Scientist: The target is a DUF2809 domain-containing protein from Cyanophyceae: MQLNIKVYRYWLYGSLIVIVPLGMATKFYRGWGEWWINDYAGGILYEILWMILVALAWPKLRLWKVAIAVFLFTSFLEILQLWHPPLLQALRSTLLGKLILGTTFVGWDFPHYAIGCGLGWLALYRLQKALTHS

The starting antibody Fv, numbered sequentially along each chain: VH: QVQLQESGPGLVKPSETLSLTCSVSGASITYSDLIWIRQPAGKGLEWIGRFTEYVPPNYNPSLRSRVTMSVDTSKNQFSLKLTSVTAADTAVYYCARQLIPLPRSGREEYWGQGTLVTVSS VL: DIQMTQSPATLSASVGDRVSITCRASQSIGFGLAWYQQKPGKAPKLLIYKAHILASGVPSRFSGSGSGSEFTLTISSLQPDDFAIYYCQQEFTPPYTFGQGTKVEIK

A model of the two together, with the target as the first chain:
């Protein structure tokens, strides 16, 4: 049984439309657990977002390679937040620059990025398995 | 530059209502946690409450029966009312605004300079 | 309500000293702790949030550590500008209570 790339991309686009608003909404949650949901749930969803984007670009790429690449890329971006040259600060002053580059280094983001990559791997694995059986 | 300024009467009689307004300049108060804190003379800080859009306000249980917060986004202001005041309510009152951050952005927090409210007969 | 207890109440130190202030919560608050600095006649200034994240514009000599119910603010080399009152605040669950404060003064 082979993975249907067209159907896989269809589900990936659907997931993207859901994950982006959900990621933004984590900042507005107020209630039990808000301290974690506001700060770290978005980071987990951010990792899943990047995994969806990489899978959309390279749908045949093995999922463990996608997970490692995304983790390394976002970890690099996290470390880059410690560096404040004028060009990066100018990019960070824009809306898109804040969303991608970030402005604050948080060491505890690394465990949550790992969780996000793990969950993203599992979700995409189950999606691919479901689509291969159908 | 974002600036917060508290305003209201500096003197309030016992049993009356303390009413304060925080005016925000340099940014909209939308997408923010809006907070009141007070500090009695020579004492520590006391959190009064937090207002966030589309969520019931959170008030300190010790003040909940007497406190109301409101927001006027058209004037870029938020307000505090504390009813049935006593001398124990004499304090410096601060307003604060915490911008709800974009993902991957740090905390932005702005405080007013504080305004003294004295409850005296 | 979560009780926040700071120690010491007053700390005398000299410029250049390494000083530490402890804050204890009556129950676990995870990383939901902020540190504030307040000078006479001024509003509190955020130093540290989420126990260890340095606020923008705050000198790197300030650092926070701890989790659960015990937290520490450390100033690695005390400067003249650092003589002030320091407060911790739990941000885990309303009401967001403050500690009673620690005054750092000149020895």
């Amino acid at each position: 049984m082979q993975l249907n790339i067209k159907v896989y991309r269809y589900w990936l686009y659907g997931s993207l439309i859901v994950i982006v608003p959900l990621g933004m909404a984590t900042k507005f949650y107020r209630g039990w657990g808000e301290w974690w949901i506001n700060d770290y749930a978005g980071g987990i969803l951010y990792e899943i977002l990047w995994m969806i984007l990489v899978a959309l670009a390279w749908p045949k790429l093995r999922l463990w390679k996608v997970a490692i690449a995304v983790f390394l890329f976002t970890s690099f971006l996290e470390i880059l937040q410690l560096w404040h040259p004028p060009l990066l600060q100018a990019l960070r002053s824009t809306l898109l620059g804040k969303l991608i580059l970030g402005t604050t280094f948080v060491g505890w983001d690394f465990p949550h990025y790992a969780i996000g990559c793990g969950l993203g791997w599992l979700a995409l694995y189950r999606l691919q398995k479901a689509l291969t059986h159908s | 530059q974002v600036q917060l300024q508290e305003s209201g009467p500096g003197l309030v009689k016992p049993s009356e209502t303390l009413s304060l307004t925080c005016s925000v300049s340099g940014a909209s108060i939308t997408y923010s946690d809006l907070i009141w804190i007070r500090q009695p003379a020579g004492k520590g800080l006391e959190w009064i409450g937090r207002f966030t859009e589309y969520v019931p306000p959170n008030y300190n249980p010790s003040l909940r029966s007497r406190v109301t917060m409101s927001v006027d986004t058209s004037k870029n202001q938020f307000s505090l009312k504390l009813t049935s005041v006593t001398a124990a309510d004499t304090a410096v009152y601060y307003c604060a605004r915490q911008l709800i951050p974009l993902p991957r952005s740090g905390r932005e927090e702005y405080w007013g300079q504080g305004t003294l409210v004295t409850v005296s007969s | 309500d979560i009780q926040m207890t700071q120690s010491p109440a007053t700390l005398s130190a000299s410029v250049g000293d390494r000083v530490s202030i402890t804050c204890r919560a009556s129950q676990s608050i995870g990383f939901g702790l902020a540190w504030y600095q307040q000078k006479p006649g001024k509003a509190p200034k955020l130093l540290i949030y989420k126990a260890h994240i340095l606020a923008s514009g705050v000198p790197s000599r300030f650092s926070g550590s701890g989790s659960g119910s015990e937290f520490t603010l450390t100033i690695s080399s005390l400067q003249p500008d650092d003589f002030a009152i320091y407060y911790c605040q739990q941000e885990f669950t309303p009401p967001y209570t403050f500690g009673q404060g620690t005054k750092v003064e000149i020895k």

Colleague: All structures and outcomes here are a model's predictions, plausible but unchecked by measurement.

Scientist: What do heavy D33P, R50Y and R104T do? Heavy Asp33 and Arg50 form salt bridges with target Arg30 and Glu34. Heavy Arg104, in CDR-H3, pairs with target Glu78, lies against Tyr46 and hydrogen-bonds to Tyr113 and nearby backbone.

Colleague: The design is expected to be a far weaker binder. No reliable complex emerges, perhaps because all those charge pairs vanish together.

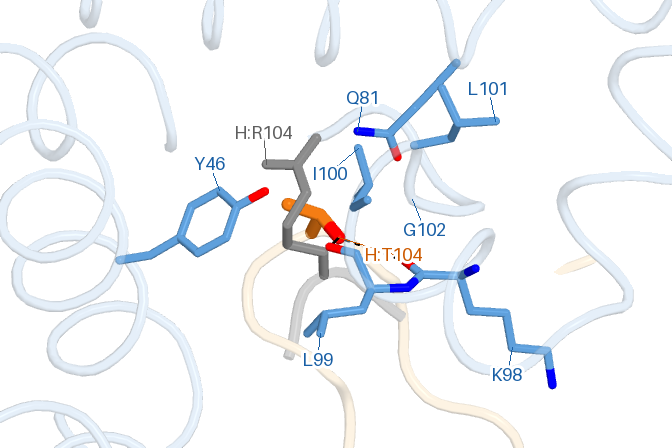
Heavy R104T near target Tyr46 and Ile100, with old side chains gray, new ones orange and target residues blue. These views use one predicted model apiece and draw its polar contacts as dashes; the text counts only contacts that most of the models share.

Scientist: And heavy Y31F and I100E with light Y49H? Heavy Tyr31 rests on target Phe28, heavy Ile100 on Lys27 and Phe28, and light Tyr49 grazes Thr104.

Colleague: The predicted effect is negative. Heavy Phe31 keeps its contact, light His49 has no lasting partner, and heavy Glu100 only brushes target Lys27. A charge probably suits this hydrophobic spot poorly.

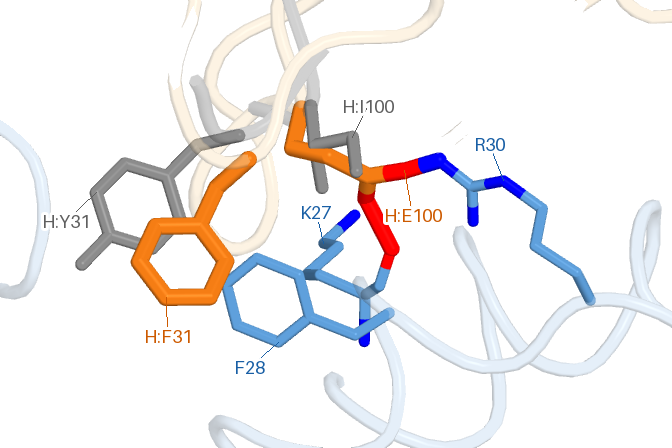
Heavy I100E and Y31F beside target Lys27 and Phe28.

Scientist: What about light Y49R and H52D, where light His52 leans on target Trp108?

Colleague: The prediction is essentially unchanged, so the template stays. Light Arg49 and Asp52 merely skim target Asp39 and Trp108, suggesting neither position is decisive.

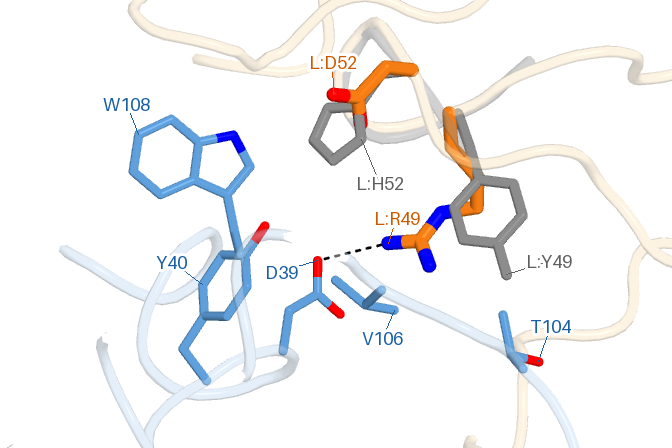
Light H52D and Y49R near target Asp39 and Trp108.

Scientist: Take heavy V55D and R104I with light F92L. Besides the arginine's network, these affect heavy Val55 on target Arg30 and light Phe92 on target Trp35.

Colleague: That is far less likely to bind, by the model, and has no dependable placement. Isoleucine cannot supply the arginine's polar bonds, though the other mutations may contribute.

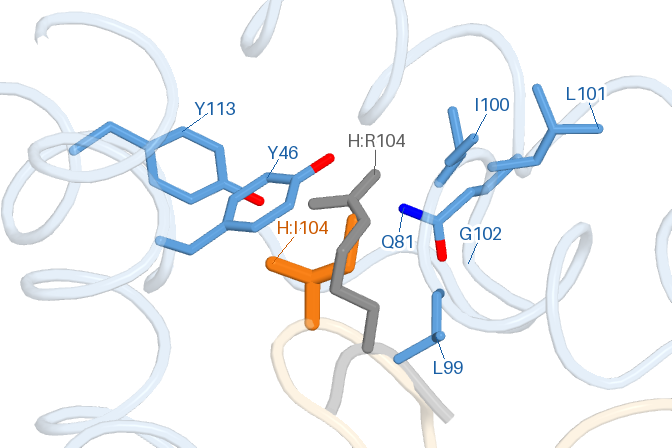
Heavy R104I near target Tyr46, Ile100 and Tyr113.

Scientist: Suppose heavy R104S comes with heavy S105L, whose serine grazes target Lys98, Thr103 and Thr104?

Colleague: It is a much poorer predicted binder, again without a trustworthy pose. Serine is presumably too short to reach the arginine's partners.

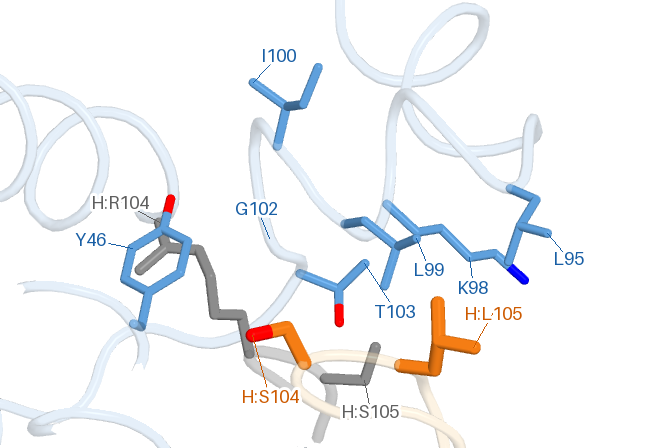
Heavy R104S and S105L near target Tyr46, Lys98 and Thr103.

Scientist: How about light G30F and F92N? Light Gly30, in CDR-L1, has no stable contact, while light Phe92, in CDR-L3, sits on target Trp35.

Colleague: This design is superior by the score and becomes the template. Light Phe30 covers target Trp32 and Trp35, while light Asn92 hydrogen-bonds to Trp35 and the Gly33 backbone. Aromatic packing and polar bonding could both help.

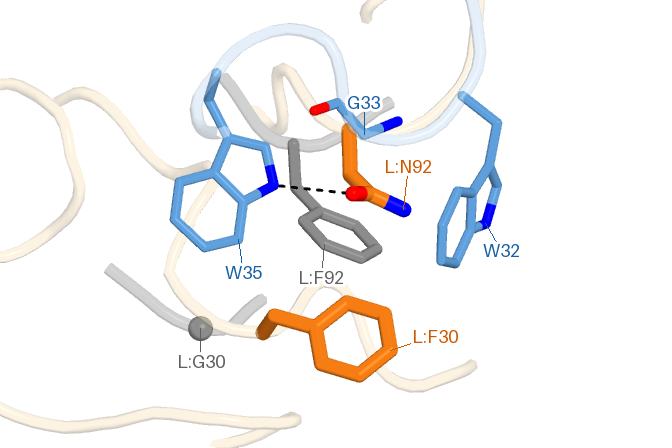
Light F92N and G30F beside target Trp32, Gly33 and Trp35.

Scientist: Then heavy R104T with light F30R and H52M? Heavy Arg104 now bonds to target Tyr46 and nearby backbone, light Phe30 covers the tryptophans, and light His52 hydrogen-bonds to target Trp108.

Colleague: The predicted effect is strongly negative, and the model cannot place the antibody confidently. Losing the arginine and the aromatic cover together may explain it.

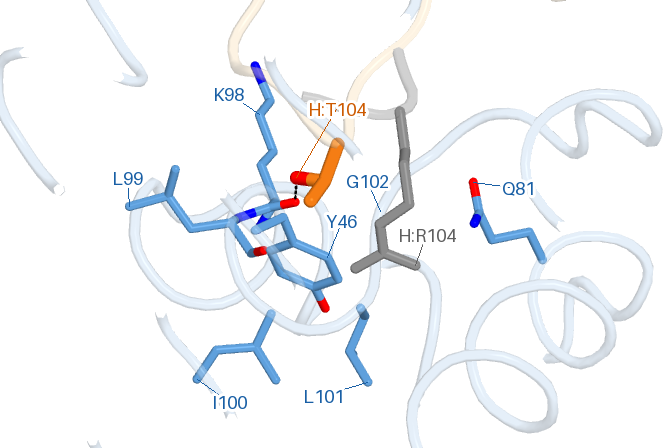
Heavy R104T near target Tyr46, Leu101 and Gly102.

Scientist: Consider heavy P101D, R104L and S105Y. Flanking the arginine, heavy Pro101's backbone bonds to target Lys27, and heavy Ser105 to target Thr103.

Colleague: Expect a weaker binder, although a pose survives. Heavy Asp101 pairs with target Lys27 but approaches the like-charged Asp39. Heavy Tyr105 reaches target Arg92, Lys98 and Gly102, while heavy Leu104 keeps only a backbone bond to Thr103. The gains apparently cannot replace the arginine's network.

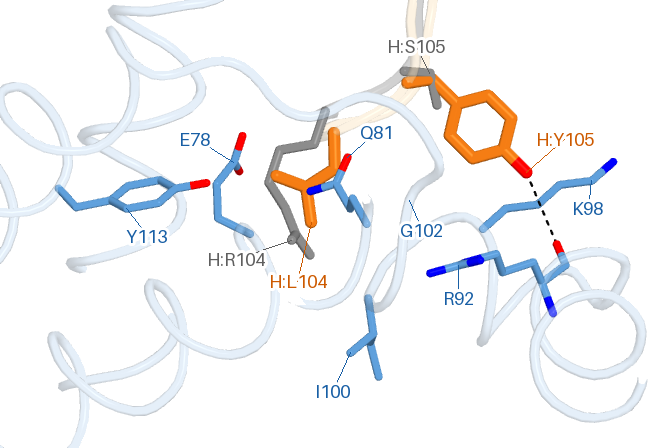
Heavy R104L and S105Y near target Arg92, Lys98 and Gly102.

Scientist: What of heavy G106M and light G32Q? Heavy Gly106's backbone bonds to target Thr104, and light Gly32 lightly touches target Trp35.

Colleague: They are inferior by the score. Light Gln32 settles against target Trp35, but heavy Met106 loses the backbone bond and heavy Tyr54 leaves target Phe28. Added bulk may shift the fit.

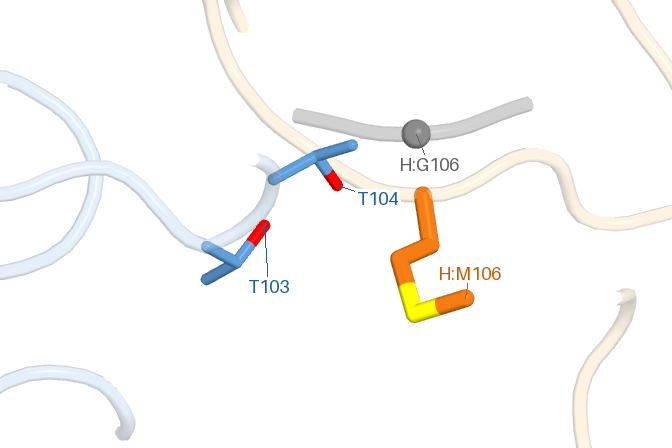
Heavy G106M beside target Thr103 and Thr104.

Scientist: And heavy R50Q alone? That CDR-H2 arginine pairs with target Glu34 but also presses against the positive Arg30.

Colleague: The model sees little difference. Heavy Gln50 hardly meets target Arg30, so lost attraction and relieved repulsion may cancel.

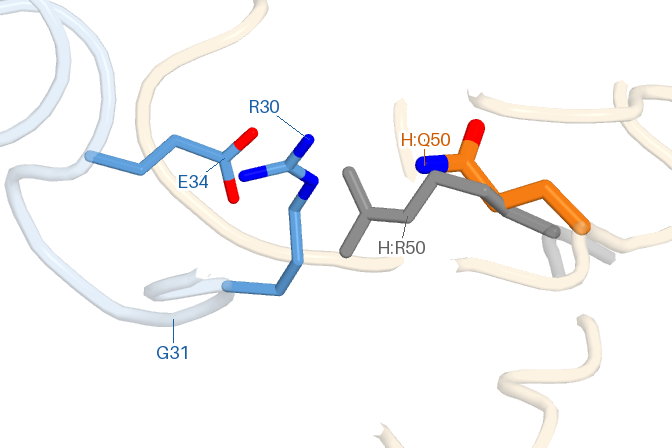
Heavy R50Q near target Arg30 and Glu34.

Scientist: Next come heavy L102F and G106D with light F31P. Heavy Leu102 nestles against target Leu95, Lys98 and Leu99, heavy Gly106 bonds to Thr104, and light Phe31 touches Trp35.

Colleague: This is a far poorer predicted binder, with no credible pose. Larger side chains might crowd CDR-H3, or proline might distort CDR-L1; the causes cannot be separated.

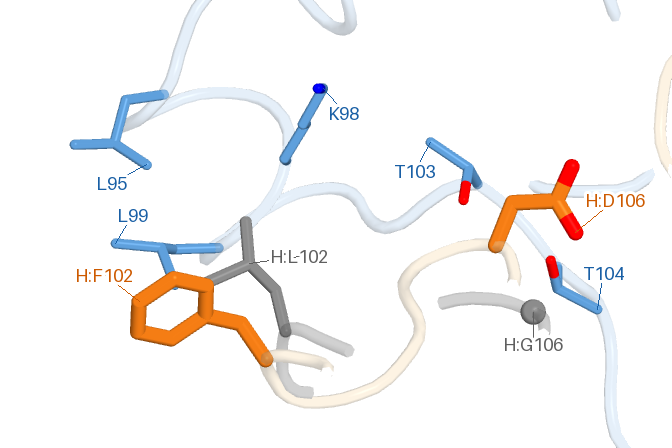
Heavy L102F and G106D near target Leu95, Leu99 and Thr104.

Scientist: What happens with light Y96D, where the CDR-L3 tyrosine hydrogen-bonds to target Glu34?

Colleague: The predicted effect is neutral, even though light Asp96 sits near that like charge. The hydrogen bond seems dispensable.

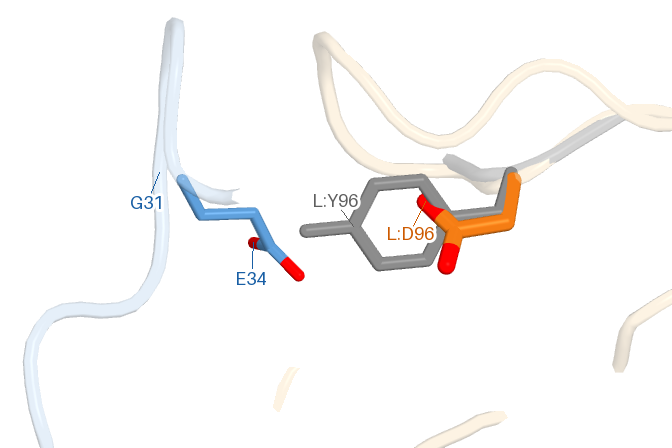
Light Y96D near target Gly31 and Glu34.

Scientist: And light Y96H, replacing the same tyrosine?

Colleague: That is expected to be a stronger binder, and it becomes the template. Light His96 scarcely contacts target Glu34, so the contacts don't explain the gain.

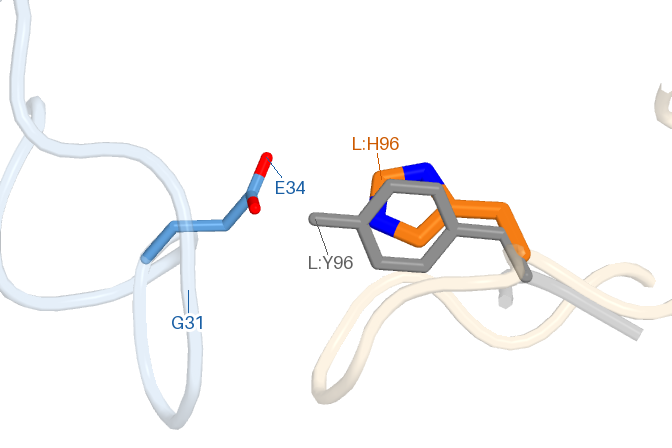
Light Y96H near target Gly31 and Glu34.

Scientist: How do heavy G106A and light F31Q fare, given the glycine's bond to target Thr104 and the phenylalanine's contact with Trp35?

Colleague: They score about level, and neither is kept. Heavy Ala106 retains the backbone bond, perhaps because it is small, and light Gln31 spans target Trp35 and Trp108.

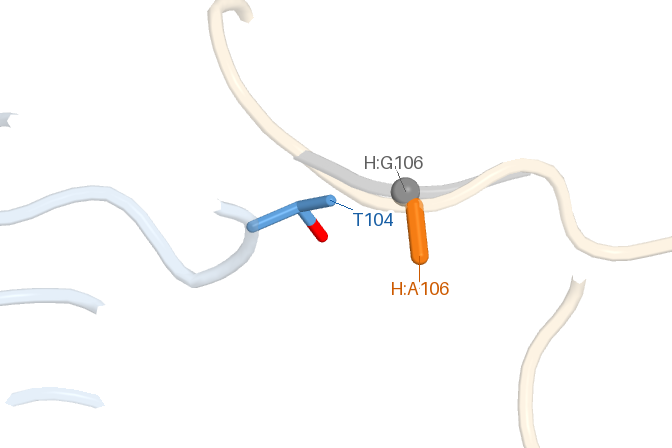
Heavy G106A beside target Thr104.

Scientist: What if light F31Q comes with heavy V55A and L99P? Heavy Val55 lies on target Phe28 and Arg30, while heavy Leu99 has no consistent contact.

Colleague: The design is more likely to bind, by the model, and is the new template. Light Gln31 again spans the tryptophans. Heavy Ala55 stays on target Arg30, which gains a hydrogen bond from heavy Tyr54 but loses heavy Thr52. Heavy Pro99 makes no lasting contact but might stiffen CDR-H3. No mutation earns the credit alone.

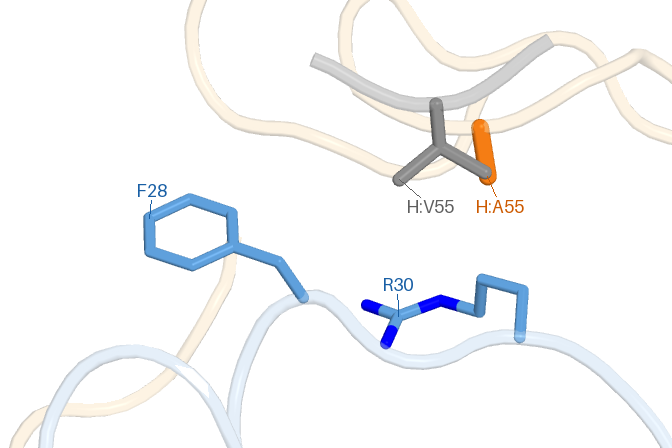
Heavy V55A beside target Phe28 and Arg30.

Scientist: And light E91D, where the glutamate just brushes target Glu34 and Trp35?

Colleague: The prediction holds steady. Light Asp91 is equally peripheral, which probably explains why shortening the acid matters little.

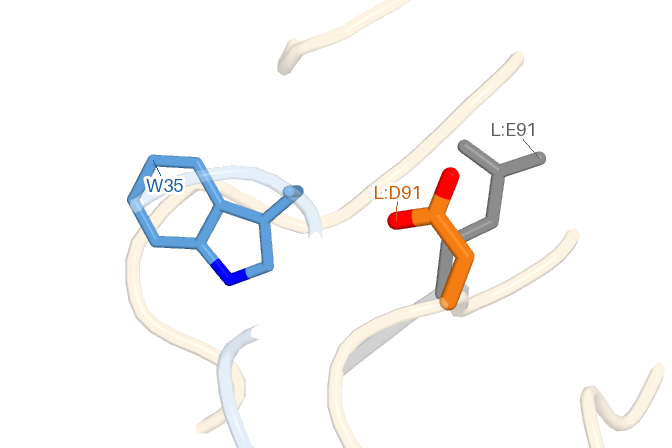
Light E91D near target Trp35.

Scientist: What about heavy Y54D with light K50I and N92V? Heavy Tyr54 engages target Phe28 and Arg30. Light Lys50 lies along target Trp35, Asp39 and Tyr40, pairing with the aspartate, and light Asn92 bonds to Gly33 and Trp35.

Colleague: The predicted effect is negative. Heavy Asp54 loses steady contact, while light Ile50 and Val92 keep their packing without the salt bridge or hydrogen bonds. Packing alone seems insufficient here.

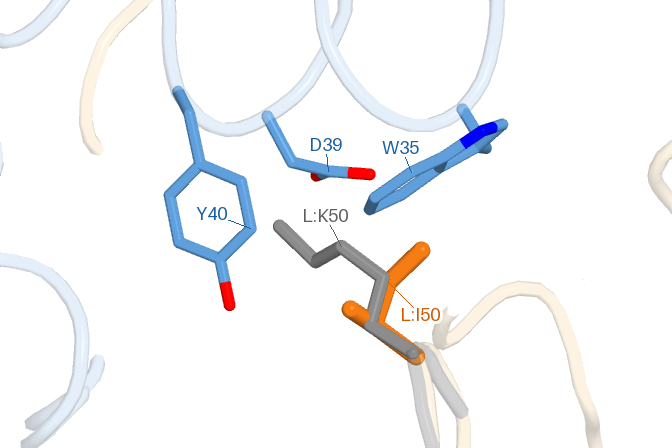
Light K50I beside target Trp35, Asp39 and Tyr40.

Scientist: Which design is best overall?

Colleague: The template carrying heavy V55A and L99P with light G30F, F31Q, F92N and Y96H. It has a confidently modelled interface and is a far better predicted binder than the start.

Its sequence: VH: QVQLQESGPGLVKPSETLSLTCSVSGASITYSDLIWIRQPAGKGLEWIGRFTEYAPPNYNPSLRSRVTMSVDTSKNQFSLKLTSVTAADTAVYYCARQPIPLPRSGREEYWGQGTLVTVSS VL: DIQMTQSPATLSASVGDRVSITCRASQSIFQGLAWYQQKPGKAPKLLIYKAHILASGVPSRFSGSGSGSEFTLTISSLQPDDFAIYYCQQENTPPHTFGQGTKVEIK

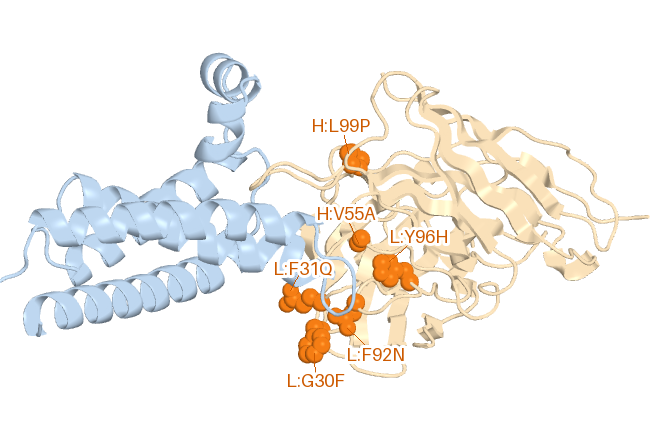
The whole final complex, target pale blue and binder pale orange, with side chains that differ from the start as orange spheres.

Scientist: So what does this target want?

Colleague: The predictions favor arginine at heavy 104, reaching target Tyr46, Glu78 and the backbone from Ile100 to Thr103. Every design replacing it fares worse, though none changes it alone. Around it, they favor hydrophobic heavy Ile100 and Leu102 against target Phe28 and Leu95, and a small residue at heavy 106 for the backbone bond to target Thr104.

Target Arg30 suits acidic heavy Asp33 and aromatic heavy Tyr54. Around target Trp32 and Trp35, the model favors an aromatic ring at light 30 and a hydrogen-bonding asparagine at light 92, with light Lys50 pairing with target Asp39. Histidine is preferred at light 96, while heavy 50 and light 49, 52 and 91 appear tolerant.

Judging from combined mutations, avoid acids at heavy 54 and 100, bulk at heavy 106, and purely hydrophobic replacements for the residues that make polar bonds at heavy 104 and light 50 and 92.